The target is the ribosomal silencing factor RsfS from the PVC group.

Target sequence: MDVMMTAEEQARRIAQALEDCKGTDVKVYDVRGKSALADFYVVATGAAAPHLKALIAASQRAMKEAGVASYRTSGDPESGWIVVDYIDVIVHVFSPEARAYYALEKLWV

Starting nanobody, numbered sequentially along its chain: QVQLQESGGGLVQAGGSLRLSCAASGSSFSSIPIGWYRQAPGKQREFVAISLGGFLRLAGSVKGRFTISRDNAKNTVYLQMNSLEPEDTAVYYCNVNQKDSNYWGQGTQVTVSA

Modelled complex:
């Protein structure tokens, strides 16, 4: 019988999956009390659209293995920003250019 | 090519409300991050809000007073501004940055009187 993972455990699992998939500058932000959308954000950079796709797929596999099958995906790999909403955790993967342009992490500290 | 048109600005008393609209033309609206920025006289343009799908983020200075929403059927993003203060006076712009292209609307003036 599997034990339900906490939001923090989910975020750490995703971060590890993104690192294993060669995501760079992987960060976990605790946004409890700062965001109504989720408890944690996990952010990573991919080199190009195919890499962004691979990073998203890696997070989906890791969460499926943890028993979290529901998610919503927004954005386009060619646009350089994809968001995956696992309810308690939201994953952001960016191209280097998009990560610098939106600079959303400044608003989460 | 994306074209953006802001509307809904005007003059309002402090404590009042306005709703800004950003109408977008072009394909793939639901997959496009659309943001709101503002520029007061003599200041740099500053971030207000951004939306991508169900994800949204508001600047700390407007959190709790502003909300952002989308109507994909109308290709429109809304910025609902409540409890307006004179410091919110600015030209408000919507923005899309996609595929190394950066698109801005022409802006809509919001003026909040004391």
């Amino acid at each position: 019988m599997d034990v339900m993972m906490t939001a923090e455990e989910q975020a750490r699992r995703i971060a590890q999956a993104l690192e294993d998939c060669k995501g760079t500058d992987v960060k976990v932000y605790d946004v409890r009390g700062k965001s109504a959308l989720a408890d944690f954000y996990v952010v990573a950079t991919g080199a190009a659209a195919p890499h962004l796709k691979a990073l998203i797929a890696a997070s989906q596999r890791a969460m499926k293995e943890a028993g979290v099958a529901s998610y919503r995906t927004s954005g386009d790999p060619e646009s350089g920003w994809i968001v995956v909403d696992y309810i308690d955790v939201i994953v952001h993967v960016f191209s280097p250019e998009a990560r610098a342009y939106y600079a959303l992490e400044k608003l989460w500290v | 090519q994306v074209q953006l048109q802001e509307s809904g600005g005007g003059l309002v008393q402090a404590g009042g409300s306005l709703r800004l609209s950003c109408a977008a033309s072009g394909s793939s609206f639901s997959s496009i991050p659309i943001g709101w920025y503002r520029q007061a006289p003599g200041k740099q343009r500053e971030f207000v809000a951004i939306s991508l799908g169900g994800f949204l983020r508001l600047a700390g200075s407007v959190k709790g007073r502003f909300t952002i929403s989308r109507d994909n059927a109308k290709n429109t993003v809304y910025l609902q501004m409540n409890s307006l203060e004179p410091e919110d006076t600015a030209v408000y712009y919507c923005n899309v940055n996609q595929k190394d292209s950066n698109y801005w609307g022409q802006g809509t003036q919001v003026t909040v009187s004391a």

All structures and outcomes here are computed, with each effect inferred by comparing predicted interfaces rather than measured.

## Mutant 1: position 55

Problem: Is the Phe55Leu mutant expected to bind less well than the starting design, our baseline?

Solution: Yes, weaker binding is predicted. Phe55, in CDR2, rests against the target's Leu37, Tyr41, Trp81, Val83, Ile90 and His92. With leucine, no reliable pose emerges, suggesting that this largely hydrophobic patch needs the broad aromatic ring. The baseline stays.

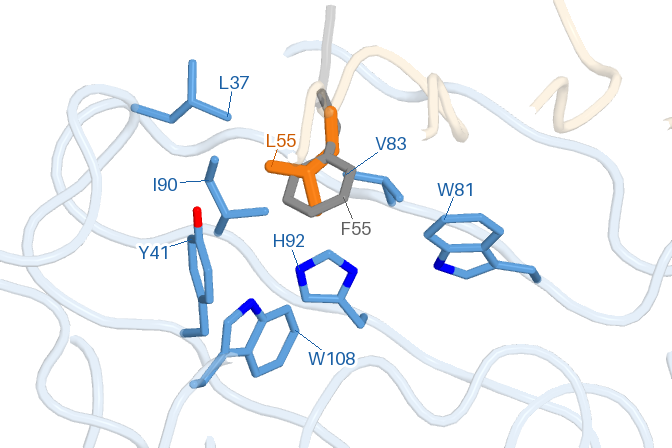
Phe55Leu laid onto the baseline's pose, with the old side chain gray, the new one orange, and target residues including Leu37, Tyr41 and Trp81 blue. Each close-up shows one of several predicted models, with close polar atoms joined by dashes; the text follows the consensus of the predictions, so the two can differ.

## Mutant 2: positions 56, 97 and 102

Problem: What do Leu56Thr, Asn97Tyr and Asn102Glu do to the strength of the complex?

Solution: They are predicted to strengthen it, and this mutant becomes the baseline. In CDR3, Asn97 touched the target's Tyr101 and made a backbone hydrogen bond to Tyr102; tyrosine packs against both and reaches Ala98. Glu102 keeps its predecessor's hydrogen bond to target Tyr101, while Thr56 in CDR2 largely lets go of target Leu37. The binder's Asp100 now meets the like-charged target Glu97. Added aromatic packing plausibly helps, but no replacement is tested alone here.

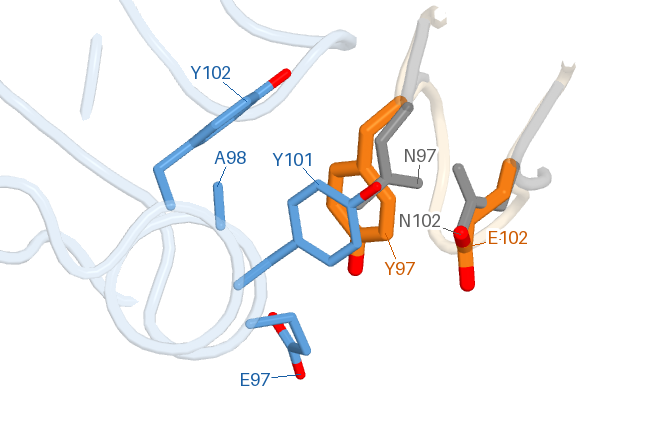
Asn97Tyr and Asn102Glu beside the target's Glu97, Ala98, Tyr101 and Tyr102.

## Mutant 3: position 97

Problem: Does Tyr97Leu improve binding, or is it a liability?

Solution: It is a large predicted liability, and the baseline stands. Tyr97 lay against the target's helical Ala98, Tyr101 and Tyr102, whereas the leucine mutant cannot be placed with confidence. Hydrophobicity alone seems insufficient: a flat ring probably fits these tyrosines better than a branched chain.

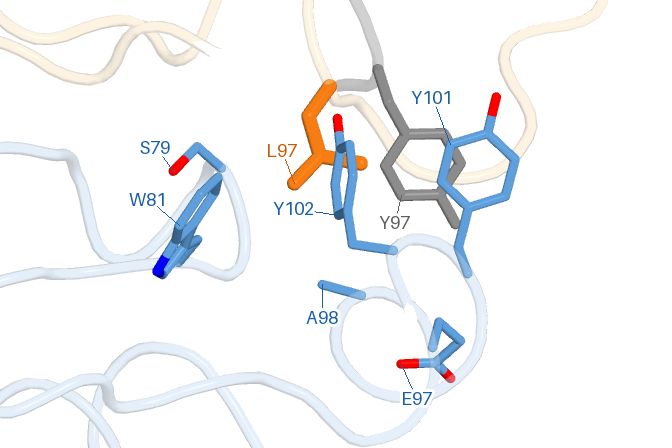
Tyr97Leu with the target's Ala98, Tyr101 and Tyr102.

## Mutant 4: positions 52 and 54

Problem: Do Leu52Val and Gly54Lys, both in CDR2, weaken or strengthen binding?

Solution: Neither; predicted binding is steady, so the baseline remains. The shorter Val52 keeps the target's Ser74, Trp81 and Val83 but loses Gly75. Lys54 packs against target Arg72, bringing positive charges together. New hydrogen bonds to the target's Gly75, Asp76 and Ser79 elsewhere may offset these costs.

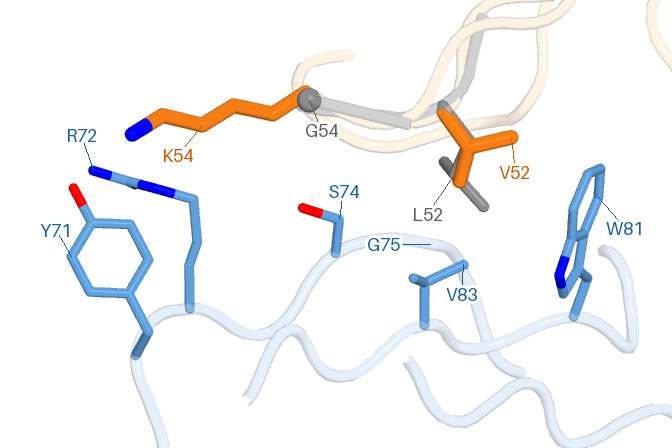
Leu52Val and Gly54Lys near the target's Arg72, Ser74, Trp81 and Val83.

## Mutant 5: positions 30 and 98

Problem: Is the mutant with Ser30Glu and Gln98His expected to bind less well than the baseline?

Solution: No, better binding is predicted, making this the new baseline. Position 30 in CDR1 has no lasting target contact before or after, and His98 in CDR3 leans on target Ser79 as glutamine did. The contacts do not explain the gain.

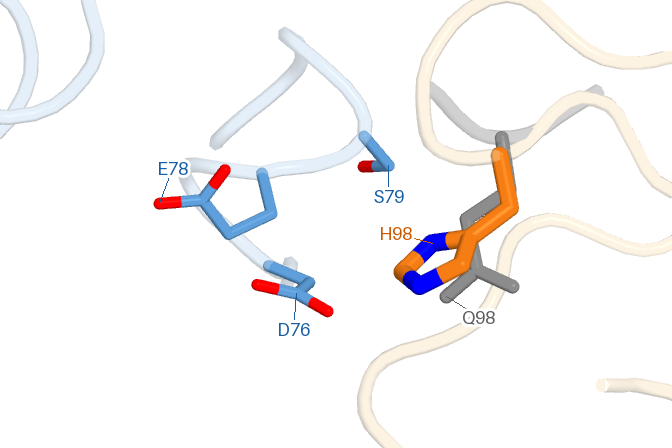
Gln98His beside the target's Asp76, Glu78 and Ser79.

## Mutant 6: position 28

Problem: What does Ser28Asn do to the strength of the complex?

Solution: Nothing notable is predicted, and the baseline is kept. Ser28 in CDR1 has no steady partner, and asparagine only grazes target Asp76, probably too lightly to matter.

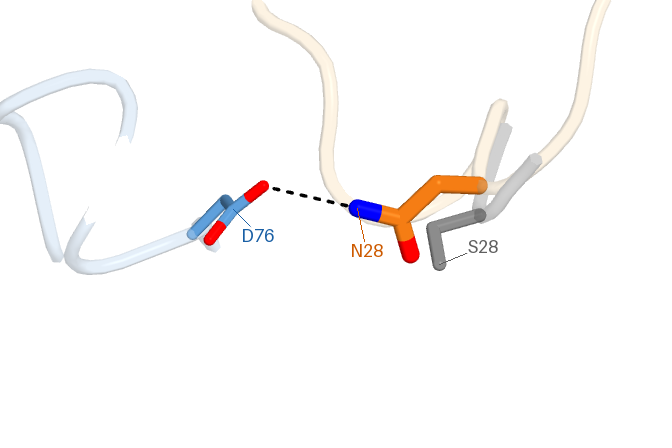
Ser28Asn near the target's Asp76.

## Mutant 7: position 100

Problem: Does Asp100Asn improve binding, or is it a liability?

Solution: Neither; it is predicted to be neutral, so Asp100 stays. Asparagine removes a negative charge from CDR3 beside target Glu97 and packs against that residue. The repulsion apparently costs little, perhaps because water screens it.

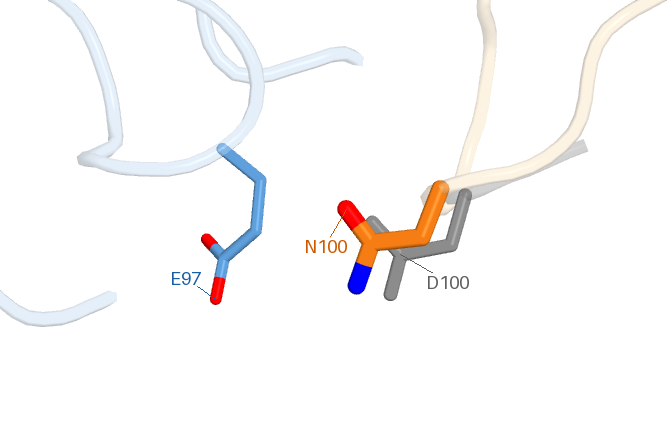
Asp100Asn beside the target's Glu97.

## Mutant 8: positions 56 and 102

Problem: Do Thr56Leu and Glu102Val weaken or strengthen binding?

Solution: They weaken it in the prediction, and neither is kept. Leu56 merely brushes target Leu37, like threonine, and Val102 packs on target Tyr101, like glutamate. Valine cannot form the side-chain hydrogen bond that Glu102 makes in some models, but that bond is missing from this baseline too, so the cause is uncertain.

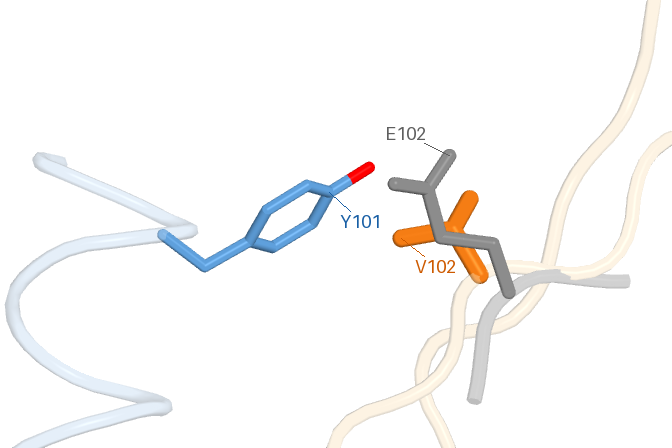
Glu102Val against the target's Tyr101.

## Mutant 9: positions 31, 52 and 53

Problem: Is the Ser31Thr, Leu52Ile and Gly53Glu mutant expected to bind less well than the baseline?

Solution: Yes, much weaker binding is predicted, and the baseline holds. Thr31 in CDR1 loosens contact with the target's Gly75 and Asp76. In CDR2, Ile52 loses target Ser74 and Phe55 loses target Tyr41, although Glu53 gains a backbone hydrogen bond to Ser74. Replacing the flexible glycine may distort the loop, but the three effects cannot be separated.

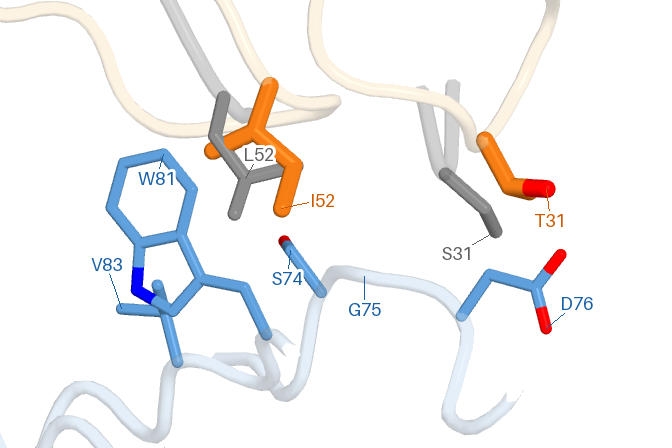
Leu52Ile and Ser31Thr with the target's Ser74, Gly75, Asp76, Trp81 and Val83.

## Mutant 10: positions 53 and 56

Problem: What do Gly53Thr and Thr56Ser do to the strength of the complex?

Solution: They are expected to weaken it, leaving the baseline in place. Thr53 adds a backbone hydrogen bond to target Ser74, and Ser56 still only skims target Leu37. However, the binder's Ser31 and Leu52 both lose target Gly75, and Leu52 also loses Val83. Despite some gains elsewhere, this fits the idea that a side chain at 53 unsettles its neighbours.

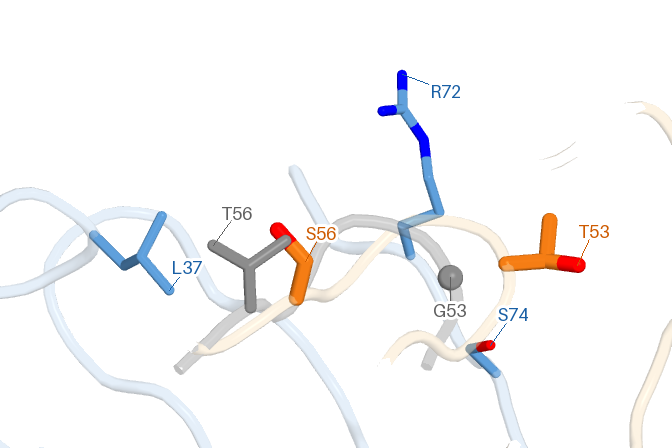
Gly53Thr and Thr56Ser near the target's Leu37, Arg72 and Ser74.

## Mutant 11: positions 50 and 55

Problem: Do Ile50Val and Phe55Pro improve binding, or are they a liability?

Solution: Together they are a severe predicted liability, so the baseline is unchanged. Ile50 packed on the target's Trp81 and Tyr102, and Phe55 on the patch around Tyr41 and Trp81. The mutant has no dependable pose. Both replacements shrink CDR2 side chains, and proline also constrains the backbone; losing the ring is a likely contributor, given Phe55Leu.

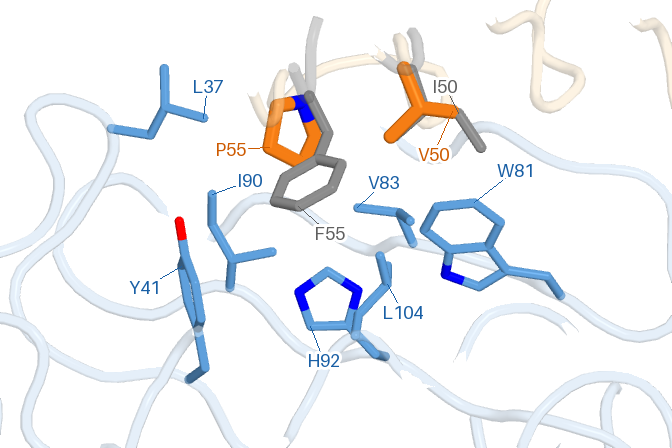
Phe55Pro and Ile50Val laid onto the baseline's pose, with the target's Leu37, Tyr41, Trp81 and Leu104.

## Mutant 12: position 57

Problem: Does Arg57Gln weaken or strengthen binding?

Solution: It greatly strengthens predicted binding and sets a new baseline. Arg57 in CDR2 touched target Leu107 and hydrogen-bonded to its backbone. Glutamine packs on both Leu107 and Trp108 and hydrogen-bonds to Trp108 instead. The binder's Phe47 and Ile50 also reach target Leu104. A shorter, neutral side chain seems to let the binder settle closer against this hydrophobic helix.

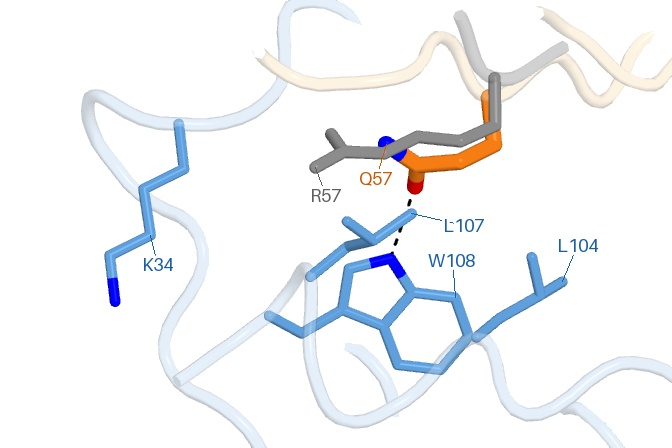
Arg57Gln with the target's Lys34, Leu104, Leu107 and Trp108.

## Mutant 13: position 98

Problem: Is the His98Ser mutant expected to bind less well than the baseline?

Solution: No, comparable binding is predicted, and His98 is retained. Serine gives up histidine's contact with target Ser79, which suggests that this contact contributes little.

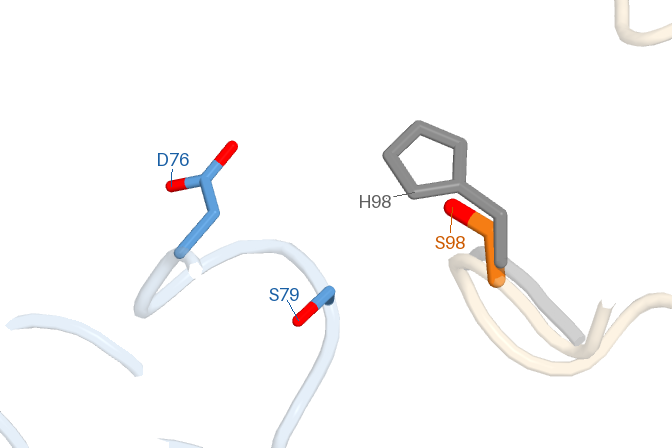
His98Ser near the target's Asp76 and Ser79.

## Mutant 14: position 31

Problem: What does Ser31Val do to the strength of the complex?

Solution: Little changes in the prediction, so the baseline carries on. Valine extends serine's contact with target Gly75 to Asp76, while the binder's His98 slips off target Ser79. This polar loop probably offers little reward for hydrophobic bulk.

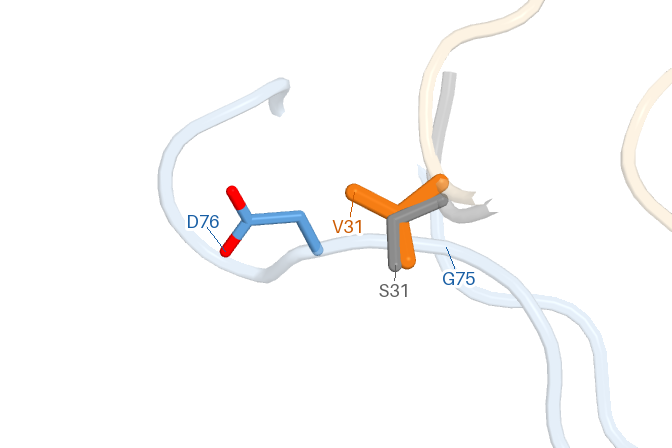
Ser31Val against the target's Gly75 and Asp76.

## Mutant 15: positions 31, 50 and 97

Problem: Do Ser31Trp, Ile50Phe and Tyr97Asn improve binding, or are they a liability?

Solution: They are a major predicted liability and are all dropped. Despite its size, Trp31 only brushes the target's Ser74, Gly75 and Asp76. Phe50 loses target Trp81, and Asn97 keeps target Tyr101 but loses Ala98 and Tyr102. Thinner packing on the target's aromatic residues is a plausible cause, though no single replacement can be blamed.

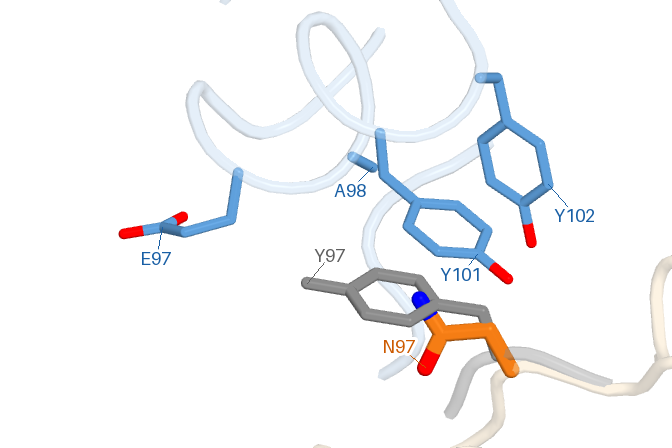
Tyr97Asn with the target's Ala98, Tyr101 and Tyr102.

## Mutant 16: positions 53, 95 and 97

Problem: Do Gly53Leu, Asn95Arg and Tyr97Leu weaken or strengthen binding?

Solution: They sharply weaken modelled binding, and the baseline stays. Leu53 gains a backbone hydrogen bond to target Ser74. Arg95 in CDR3 preserves the hydrogen bond to target Tyr101 and adds packing, while Leu97 loses target Ala98. Tyr97Leu was very damaging alone and may account for much of this loss.

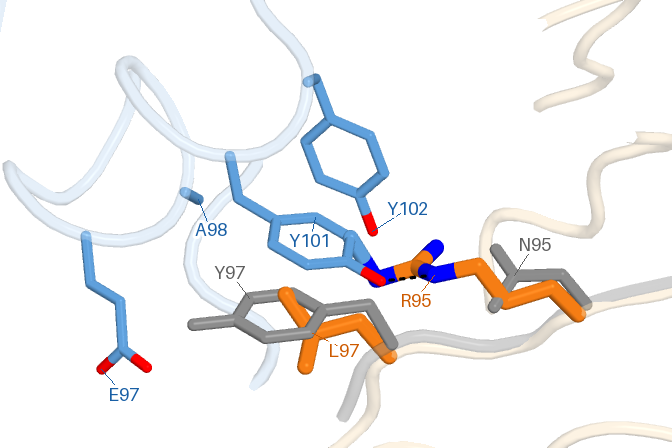
Tyr97Leu and Asn95Arg beside the target's Ala98, Tyr101 and Tyr102.

## What this target wants

The best design is mutant 12, which carries Ser30Glu, Leu56Thr, Arg57Gln, Asn97Tyr, Gln98His and Asn102Glu. It is predicted to bind far better than the start, with a confidently modelled interface.

Final sequence: QVQLQESGGGLVQAGGSLRLSCAASGSSFESIPIGWYRQAPGKQREFVAISLGGFTQLAGSVKGRFTISRDNAKNTVYLQMNSLEPEDTAVYYCNVYHKDSEYWGQGTQVTVSA

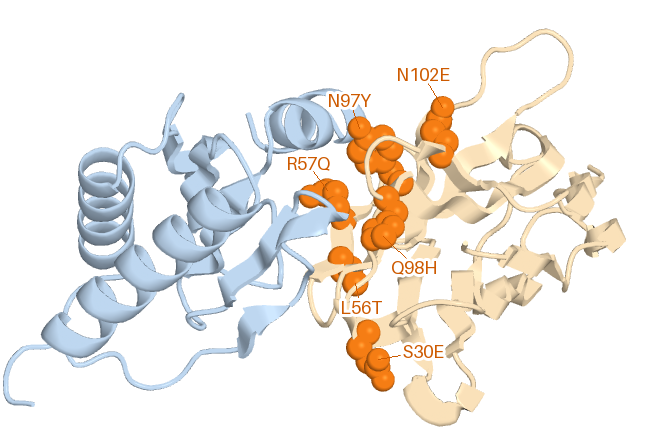
The whole final complex, with the target pale blue, the binder pale orange, and side chains that differ from the start as orange spheres.

The predictions favor aromatic rings at two binder positions: Phe55 against the target's Leu37, Tyr41, Trp81 and His92, and Tyr97 against its Ala98, Tyr101 and Tyr102. Leucine is a poor substitute at either. They also favor neutral glutamine over arginine at 57, beside target Leu107 and Trp108. In support, the binder's Pro33, Ile50 and Leu52 cover target Trp81, while its Asn95 and Glu102 hydrogen-bond to target Tyr101.

Binder positions 28, 31, 98 and 100 tolerate the modest single replacements tried, without predicted gain. It seems prudent to keep Gly53 and Ile50, since every mutant altering either fares worse, though always alongside other replacements. Above all, the predictions argue against trading away packing on the target's aromatic residues, even for an extra hydrogen bond.